Designing a minibinder against a putative bacterial transcriptional regulator

The target is a putative transcriptional regulator from bacteria, possibly one domain of the full protein.

Target sequence: MRSKEFRSKCPIASGLDILGDKWTLVVIRDLFRGMEKFGDFAASPEKIKTNILTDRLKWLEENKIIQRKPYQIKPTRYQYVLTEKGRDLRPILWAIALWGETHIEGTFKVTDKMLGISAGVRE

Starting binder sequence: DIMDELDEIYDRAKNPKGRDIIGDMLSLAFDVLLDIELNAGDEELEEPSREDLKDAIEKFGKSIAKIKDPEIRNRLIEVRKELIALL

The two are predicted to dock like this:
Amino acid sequence: MRSKEFRSKCPIASGLDILGDKWTLVVIRDLFRGMEKFGDFAASPEKIKTNILTDRLKWLEENKIIQRKPYQIKPTRYQYVLTEKGRDLRPILWAIALWGETHIEGTFKVTDKMLGISAGVRE
Amino acid sequence: DIMDELDEIYDRAKNPKGRDIIGDMLSLAFDVLLDIELNAGDEELEEPSREDLKDAIEKFGKSIAKIKDPEIRNRLIEVRKELIALL
């Protein structure tokens, strides 16, 4: 898991150091859709492998994009939820989705439900 | 490892109810194993994490009992033994 060493002070490059792999924004998409548990993310249609998903959830928590909340004891079980910092990623996801819908044939049209129960309205 | 084995079992399970059970077992294992990793020093398992692991192993047993496919059950029993080995 990478530490917070950034390639440059450019905010685009630094943002990509956090977000710029095939999986991070897919997990964030699922969080916006109301998925909260490891098994939910593991079941996603992109079929993220468990070792990658483990690294991404740890990475997201380390970067304070998500937090885990206990909802049960004995054993302690967690739901994984977006922080305020994480929720600020919604416009980025929306921009990627609209670009993909526009320029990549065979993709479906994006709806507000895809960006989530807790996300609010499109920006 | 344990998470990889559970994920493979999940992919093989075709029955929707069985998949739901295994998905929940994936989530439980992840929570417990992550807590162990984050709370472990360079020493043995700390008591709160050990108690959660014991409780997870018990819940695994109850979940396995609900799985009707015998090959899936047997593989899940082996995963449970791997969890027990961490105590």
């Amino acid at each position: 898991m990478r530490s917070k060493e950034f390639r440059s002070k450019c905010p685009i490059a630094s943002g990509l150091d956090i977000l710029g792999d095939k999986w991070t924004l897919v997990v964030i998409r699922d969080l916006f859709r109301g998925m909260e548990k490891f098994g939910d993310f593991a079941a996603s249609p992109e079929k993220i492998k468990t070792n990658i998903l483990t690294d991404r959830l740890k990475w997201l928590e380390e970067n304070k994009i998500i937090q885990r909340k206990p909802y049960q004891i004995k054993p302690t079980r967690y739901q994984y939820v977006l922080t305020e910092k994480g929720r600020d990623l919604r416009p980025i996801l929306w921009a990627i989705a609209l670009w993909g819908e526009t320029h990549i044939e065979g993709t479906f049209k994006v709806t507000d439900k895809m960006l989530g129960i807790s996300a609010g309205v499109r920006e | 490892d344990i998470m990889d084995e559970l994920d493979e079992i999940y992919d093989r399970a075709k029955n929707p109810k069985g998949r739901d059970i295994i998905g929940d077992m994936l989530s439980l294992a992840f929570d417990v194993l992550l807590d162990i990793e984050l709370n472990a020093g360079d020493e043995e398992l700390e008591e709160p994490s050990r108690e959660d692991l014991k409780d997870a192993i018990e819940k695994f047993g109850k979940s396995i009992a609900k799985i009707k496919d015998p090959e899936i059950r047997n593989r899940l029993i082996e995963v449970r033994k791997e969890l027990i080995a961490l105590l």

All structures and binding effects described here come from computation, and none has been measured.

The first candidate makes the swap F30D in the binder's second helix, where the phenylalanine lies against the target's F38, T54, L57 and Y80. Predicted binding is essentially unchanged, so the starting design remains the parent, the best design so far. The aspartate gives up T54 and L57, keeps F38 and hydrogen-bonds to Y80. That polar contact may make up for the lost hydrophobic surface.

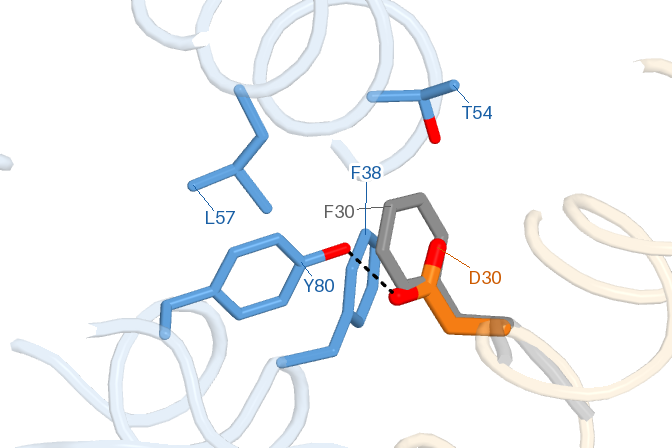
F30D with the target's F38, T54, L57 and Y80; in all close-ups the old side chain is gray, the new one orange and the target's residues blue. Here and below, any dashes link polar atoms that lie close in one sampled model; a bond that most other predictions lack is treated as absent in the text.

In the third helix, D52H replaces an aspartate that touches the target's P75 and T76 and hydrogen-bonds to both the side chain and backbone of T76. The swap is predicted to be harmless, and the parent stays. Histidine keeps the backbone bond and still rests on T76, suggesting that this loop does not need an acid here.

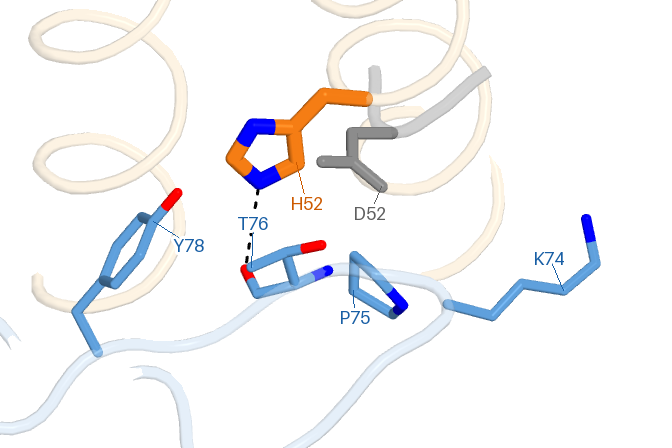
D52H beside the target's K74, P75, T76 and Y78.

D7W changes a first-helix aspartate that leans on the target's T50. This candidate is predicted to bind more tightly and becomes the parent. The tryptophan retains T50, reaches K47 and hydrogen-bonds to the backbone of the target's A42. Its broad ring probably covers surface that the short acid left open.

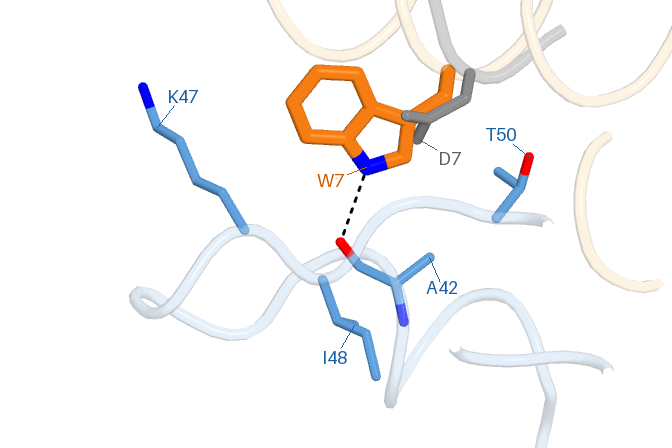
D7W with the target's A42, K47, I48 and T50.

Next comes L38S, at a second-helix leucine that only grazes the target's R68. The result is a large predicted loss, and the swap is dropped. Serine makes no lasting contact, and farther away the binder's D24, L28 and D31 lose contacts with the target's R77, P75 and Y78, respectively, while the third helix picks up others. Perhaps the leucine supports the helix or its placement, since its own contact hardly explains so large an effect.

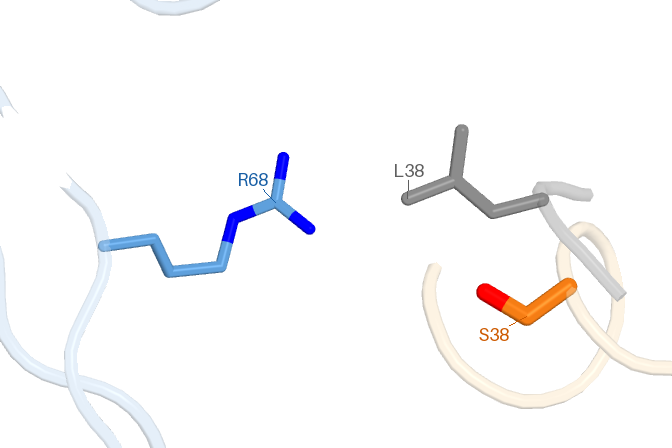
L38S near the target's R68.

L26E puts an acid in place of a second-helix leucine that sits against the target's F38. It is predicted to weaken binding sharply, so the parent is kept. The glutamate only brushes the target's F38, G39 and A42. The likely cost is trading a good hydrophobic match for a charge that is hard to bury beside an aromatic ring.

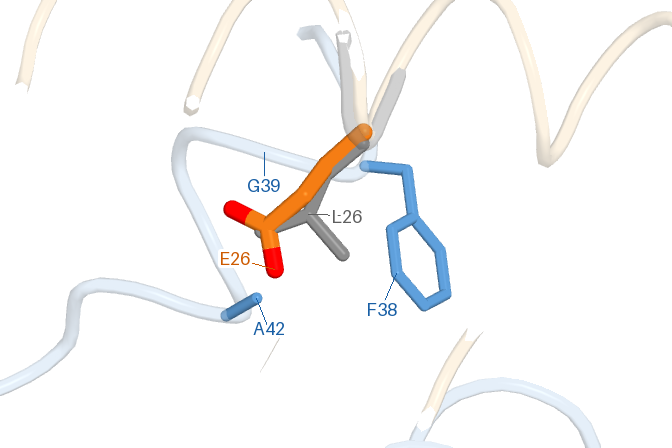
L26E with the target's F38, G39 and A42.

The following candidate pairs L34E with A56N. In the parent, the binder's L34 rests against the target's R68, while A56, in the third helix, skims the target's P75. Together the swaps are predicted to impair binding severely, and neither is kept. The complex cannot be modelled with confidence, so there are no new contacts to interpret. Losing the leucine's packing or crowding the alanine's site could be responsible, but the two effects cannot be separated.

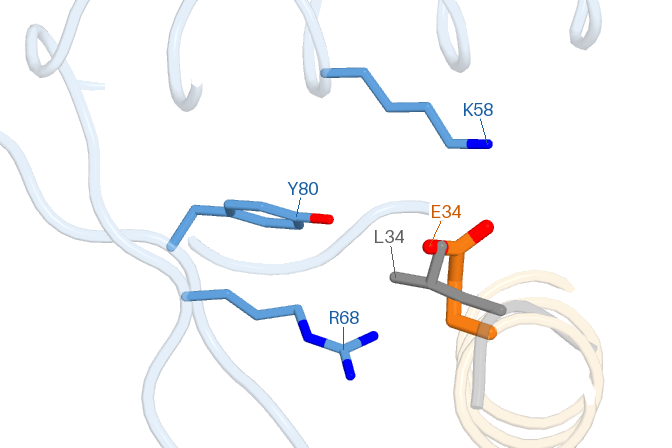
L34E with the target's K58, R68 and Y80.

D55Y replaces a third-helix aspartate that lies along the target's K74 and P75. The candidate is predicted to bind far more weakly and is set aside. Tyrosine touches only P75, and the binder also loses L28's contact with that proline, F30's contact with the target's L57 and a hydrogen bond from D52 to the target's T76. The ring may be too bulky here, and removing an acid from beside a lysine may add to the cost.

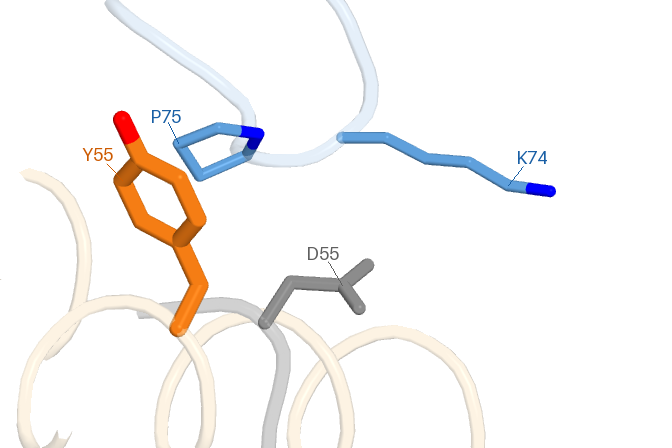
D55Y beside the target's K74 and P75.

Back in the second helix, S27D alters a serine that hydrogen-bonds to the backbone of the target's G39. This brings a predicted gain, and the candidate takes over as parent. Aspartate preserves the bond and adds contact with the target's K37, while the binder's D31 regains a hydrogen bond to the target's Y80. A negative charge near the lysine plausibly helps, although no salt bridge is modelled.

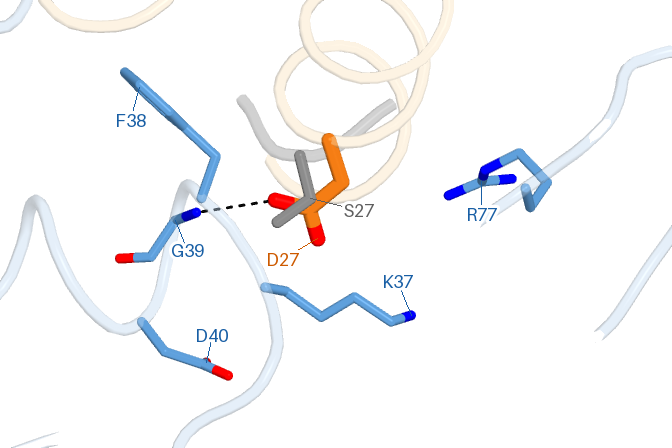
S27D with the target's K37, F38, G39, D40 and R77.

E37K and D52M are then tried together. The binder's E37, in the second helix, forms a salt bridge with the target's K58, and D52 holds its hydrogen bonds to the target's T76. Predicted binding stays about level, and the parent stands. The new lysine lies against the target's T54 and K58, and the methionine against T76 and Y78. Either the lost polar contacts contribute little, or new packing offsets them.

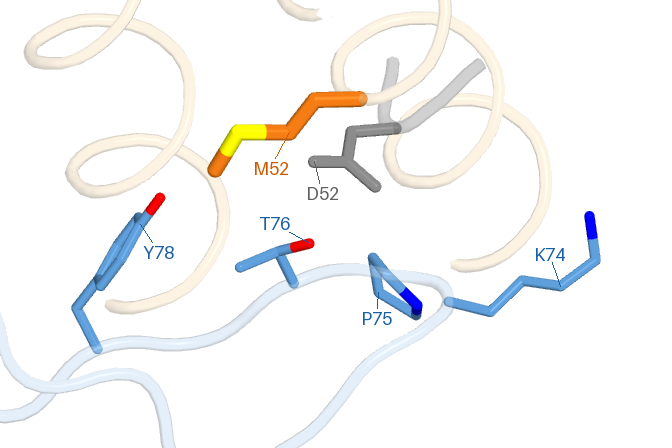
D52M, one of the paired swaps, with the target's K74, P75, T76 and Y78.

D52N, on its own, turns the aspartate bonded to the target's T76 into its neutral amide. It too is predicted to be harmless and is not carried forward. Asparagine keeps the contact with the target's P75 and the bond to the T76 backbone, which again suggests that the charge is dispensable.

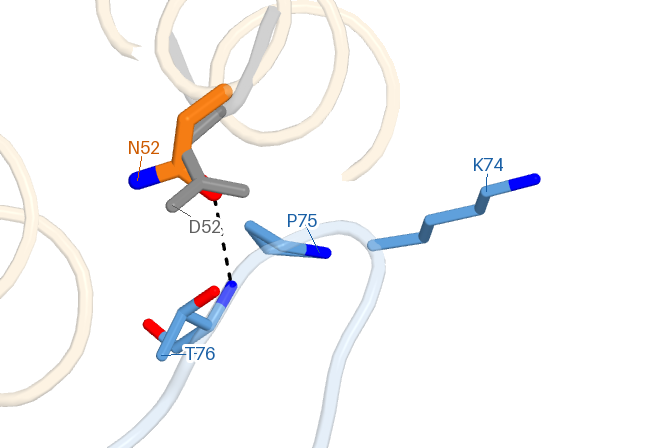
D52N beside the target's K74, P75 and T76.

Another candidate combines G23K and F30H, both in the second helix. The glycine has no consistent contact with the target, whereas the phenylalanine meets the target's F38, T54, L57 and Y80. The pair is predicted to strengthen binding, and both swaps pass into the new parent. Lysine reaches the target's G39 and D40, forming a salt bridge with the latter. Histidine lets go of T54 and L57 but stays against F38 and Y80, hydrogen-bonding to the tyrosine as the binder's D31 stops doing so. The salt bridge, the replacement of a flexible glycine in a helix and the polar ring could each contribute, and neither swap is tested alone.

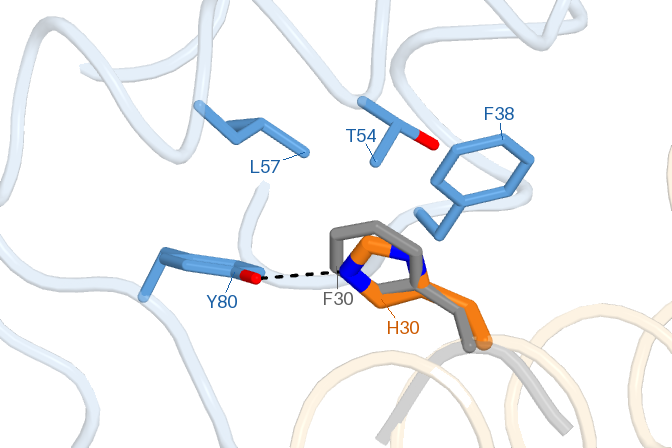
F30H, one of the paired swaps, with the target's F38, T54, L57 and Y80.

D4E lengthens a first-helix acid that hydrogen-bonds to the target's T50. There is no appreciable predicted change, and the parent keeps its aspartate. Glutamate makes the same bond, so the site seems to accommodate either length.

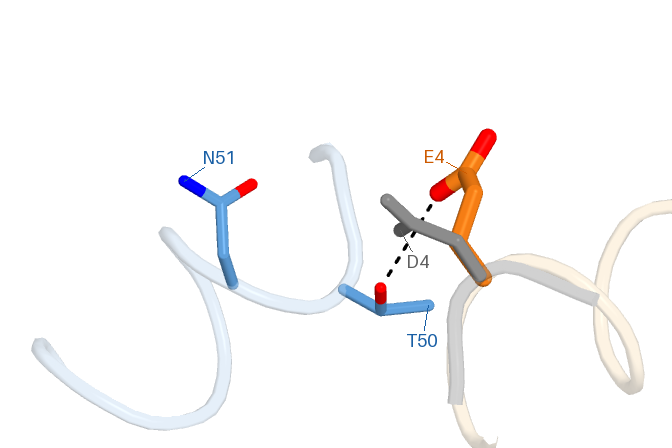
D4E near the target's T50 and N51.

D55E similarly extends the aspartate lying along the target's K74 and P75. The predicted effect is neutral, leaving the parent in place. Glutamate holds both contacts. Set beside the tyrosine result, this suggests that a slim acid suits the loop better than a bulky, uncharged ring.

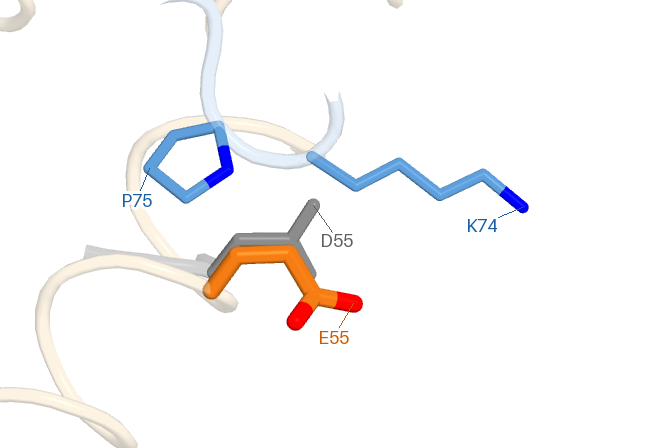
D55E beside the target's K74 and P75.

With D35E, the swap falls on a second-helix aspartate that forms a salt bridge with the target's R68 and both touches and hydrogen-bonds to Y78. The candidate is predicted to bind about as well as the parent, which is retained. Yet the glutamate has no persistent contact with the target. The contacts do not explain this tolerance, though exposed polar interactions can be worth little when water competes for them.

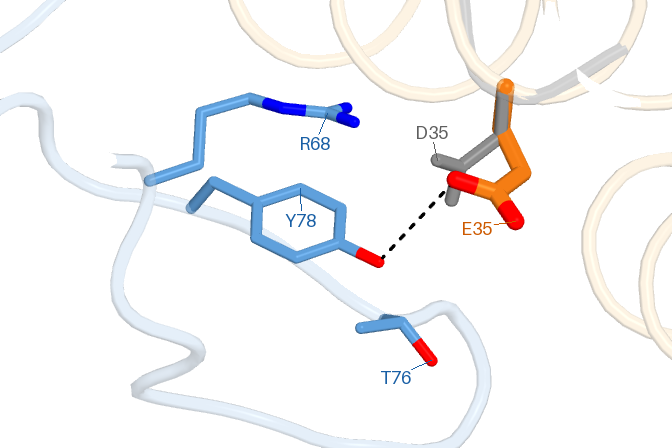
D35E with the target's R68, T76 and Y78.

E37D shortens the acid that pairs with the target's K58. Predicted binding holds steady, and the swap is not adopted. Aspartate still makes the salt bridge, presumably because the flexible lysine can adjust.

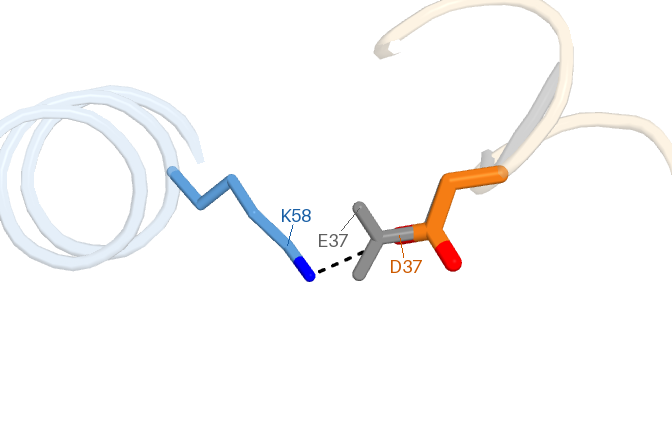
E37D with the target's K58.

D24Q removes the charge from a second-helix aspartate that engages the target's R77 through a salt bridge and a backbone hydrogen bond. The swap is predicted to be harmful, so D24 stays. Glutamine makes only glancing contact with the arginine, and the binder's L28 and D31 lose their packing against the target's P75 and Y78, respectively. This ion pair probably helps seat the helix against that stretch of the target.

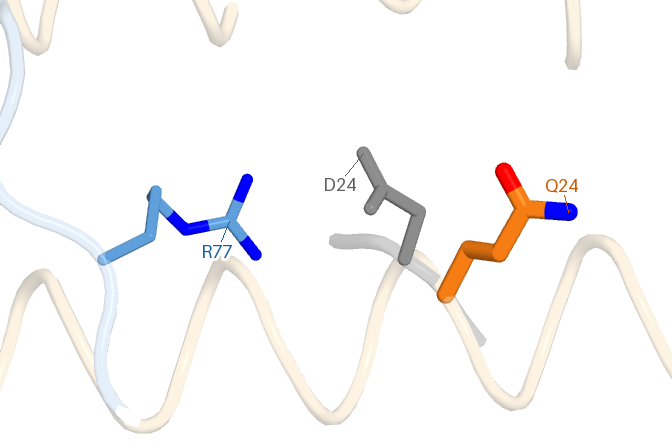
D24Q with the target's R77.

D52P places a proline where the aspartate touches the target's P75 and hydrogen-bonds to T76. The prediction shows no real difference, and the parent is unchanged. Proline loses the T76 bonds and only just reaches P75. Those bonds therefore appear to add little, consistent with the other swaps at this position.

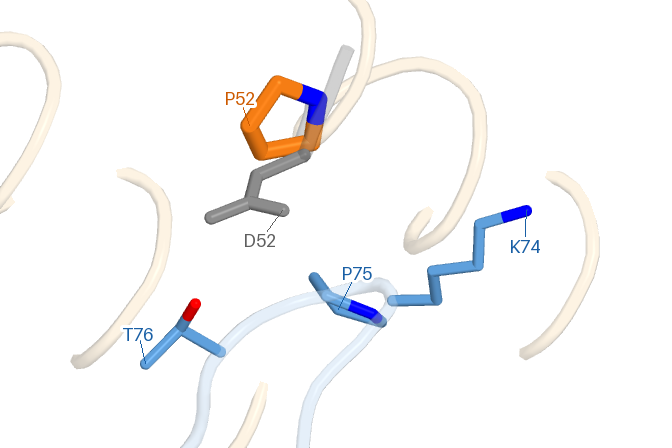
D52P beside the target's K74, P75 and T76.

The best design overall is the parent carrying D7W, G23K, S27D and F30H. It shows a large predicted gain over the starting design, and its interface is modelled with confidence.

Final binder sequence: DIMDELWEIYDRAKNPKGRDIIKDMLDLAHDVLLDIELNAGDEELEEPSREDLKDAIEKFGKSIAKIKDPEIRNRLIEVRKELIALL

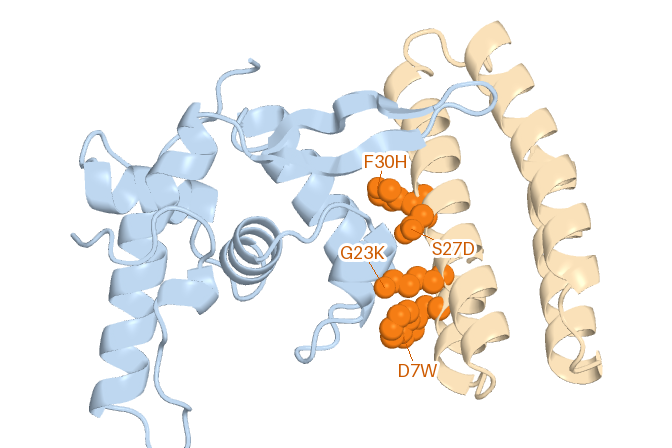
The whole final complex, with the target in pale blue, the binder in pale orange and the side chains that differ from the start as orange spheres.

For this target, the predictions favor an interface carried mainly by the binder's second helix. They favor leucine at binder position 26 against the target's F38, an acid at 24 for R77, and aspartate at 27 by K37 and the G39 backbone. Lysine at 23, facing the target's D40, and histidine at 30, against F38 and Y80, are favored as a pair. On the first helix, a large aromatic at 7 suits the target's A42, A43 and T50. The binder's L28 and D31 line the target's P75, R77 and Y78, though neither is varied here.

The predictions allow either acid at binder positions 4, 35, 37 and 55, and a wide range of side chains at 52. They argue against charging position 26, neutralizing 24, putting a bulky ring at 55 or combining L34E with A56N. They also favor keeping the binder's L38, even though it makes little direct contact with the target.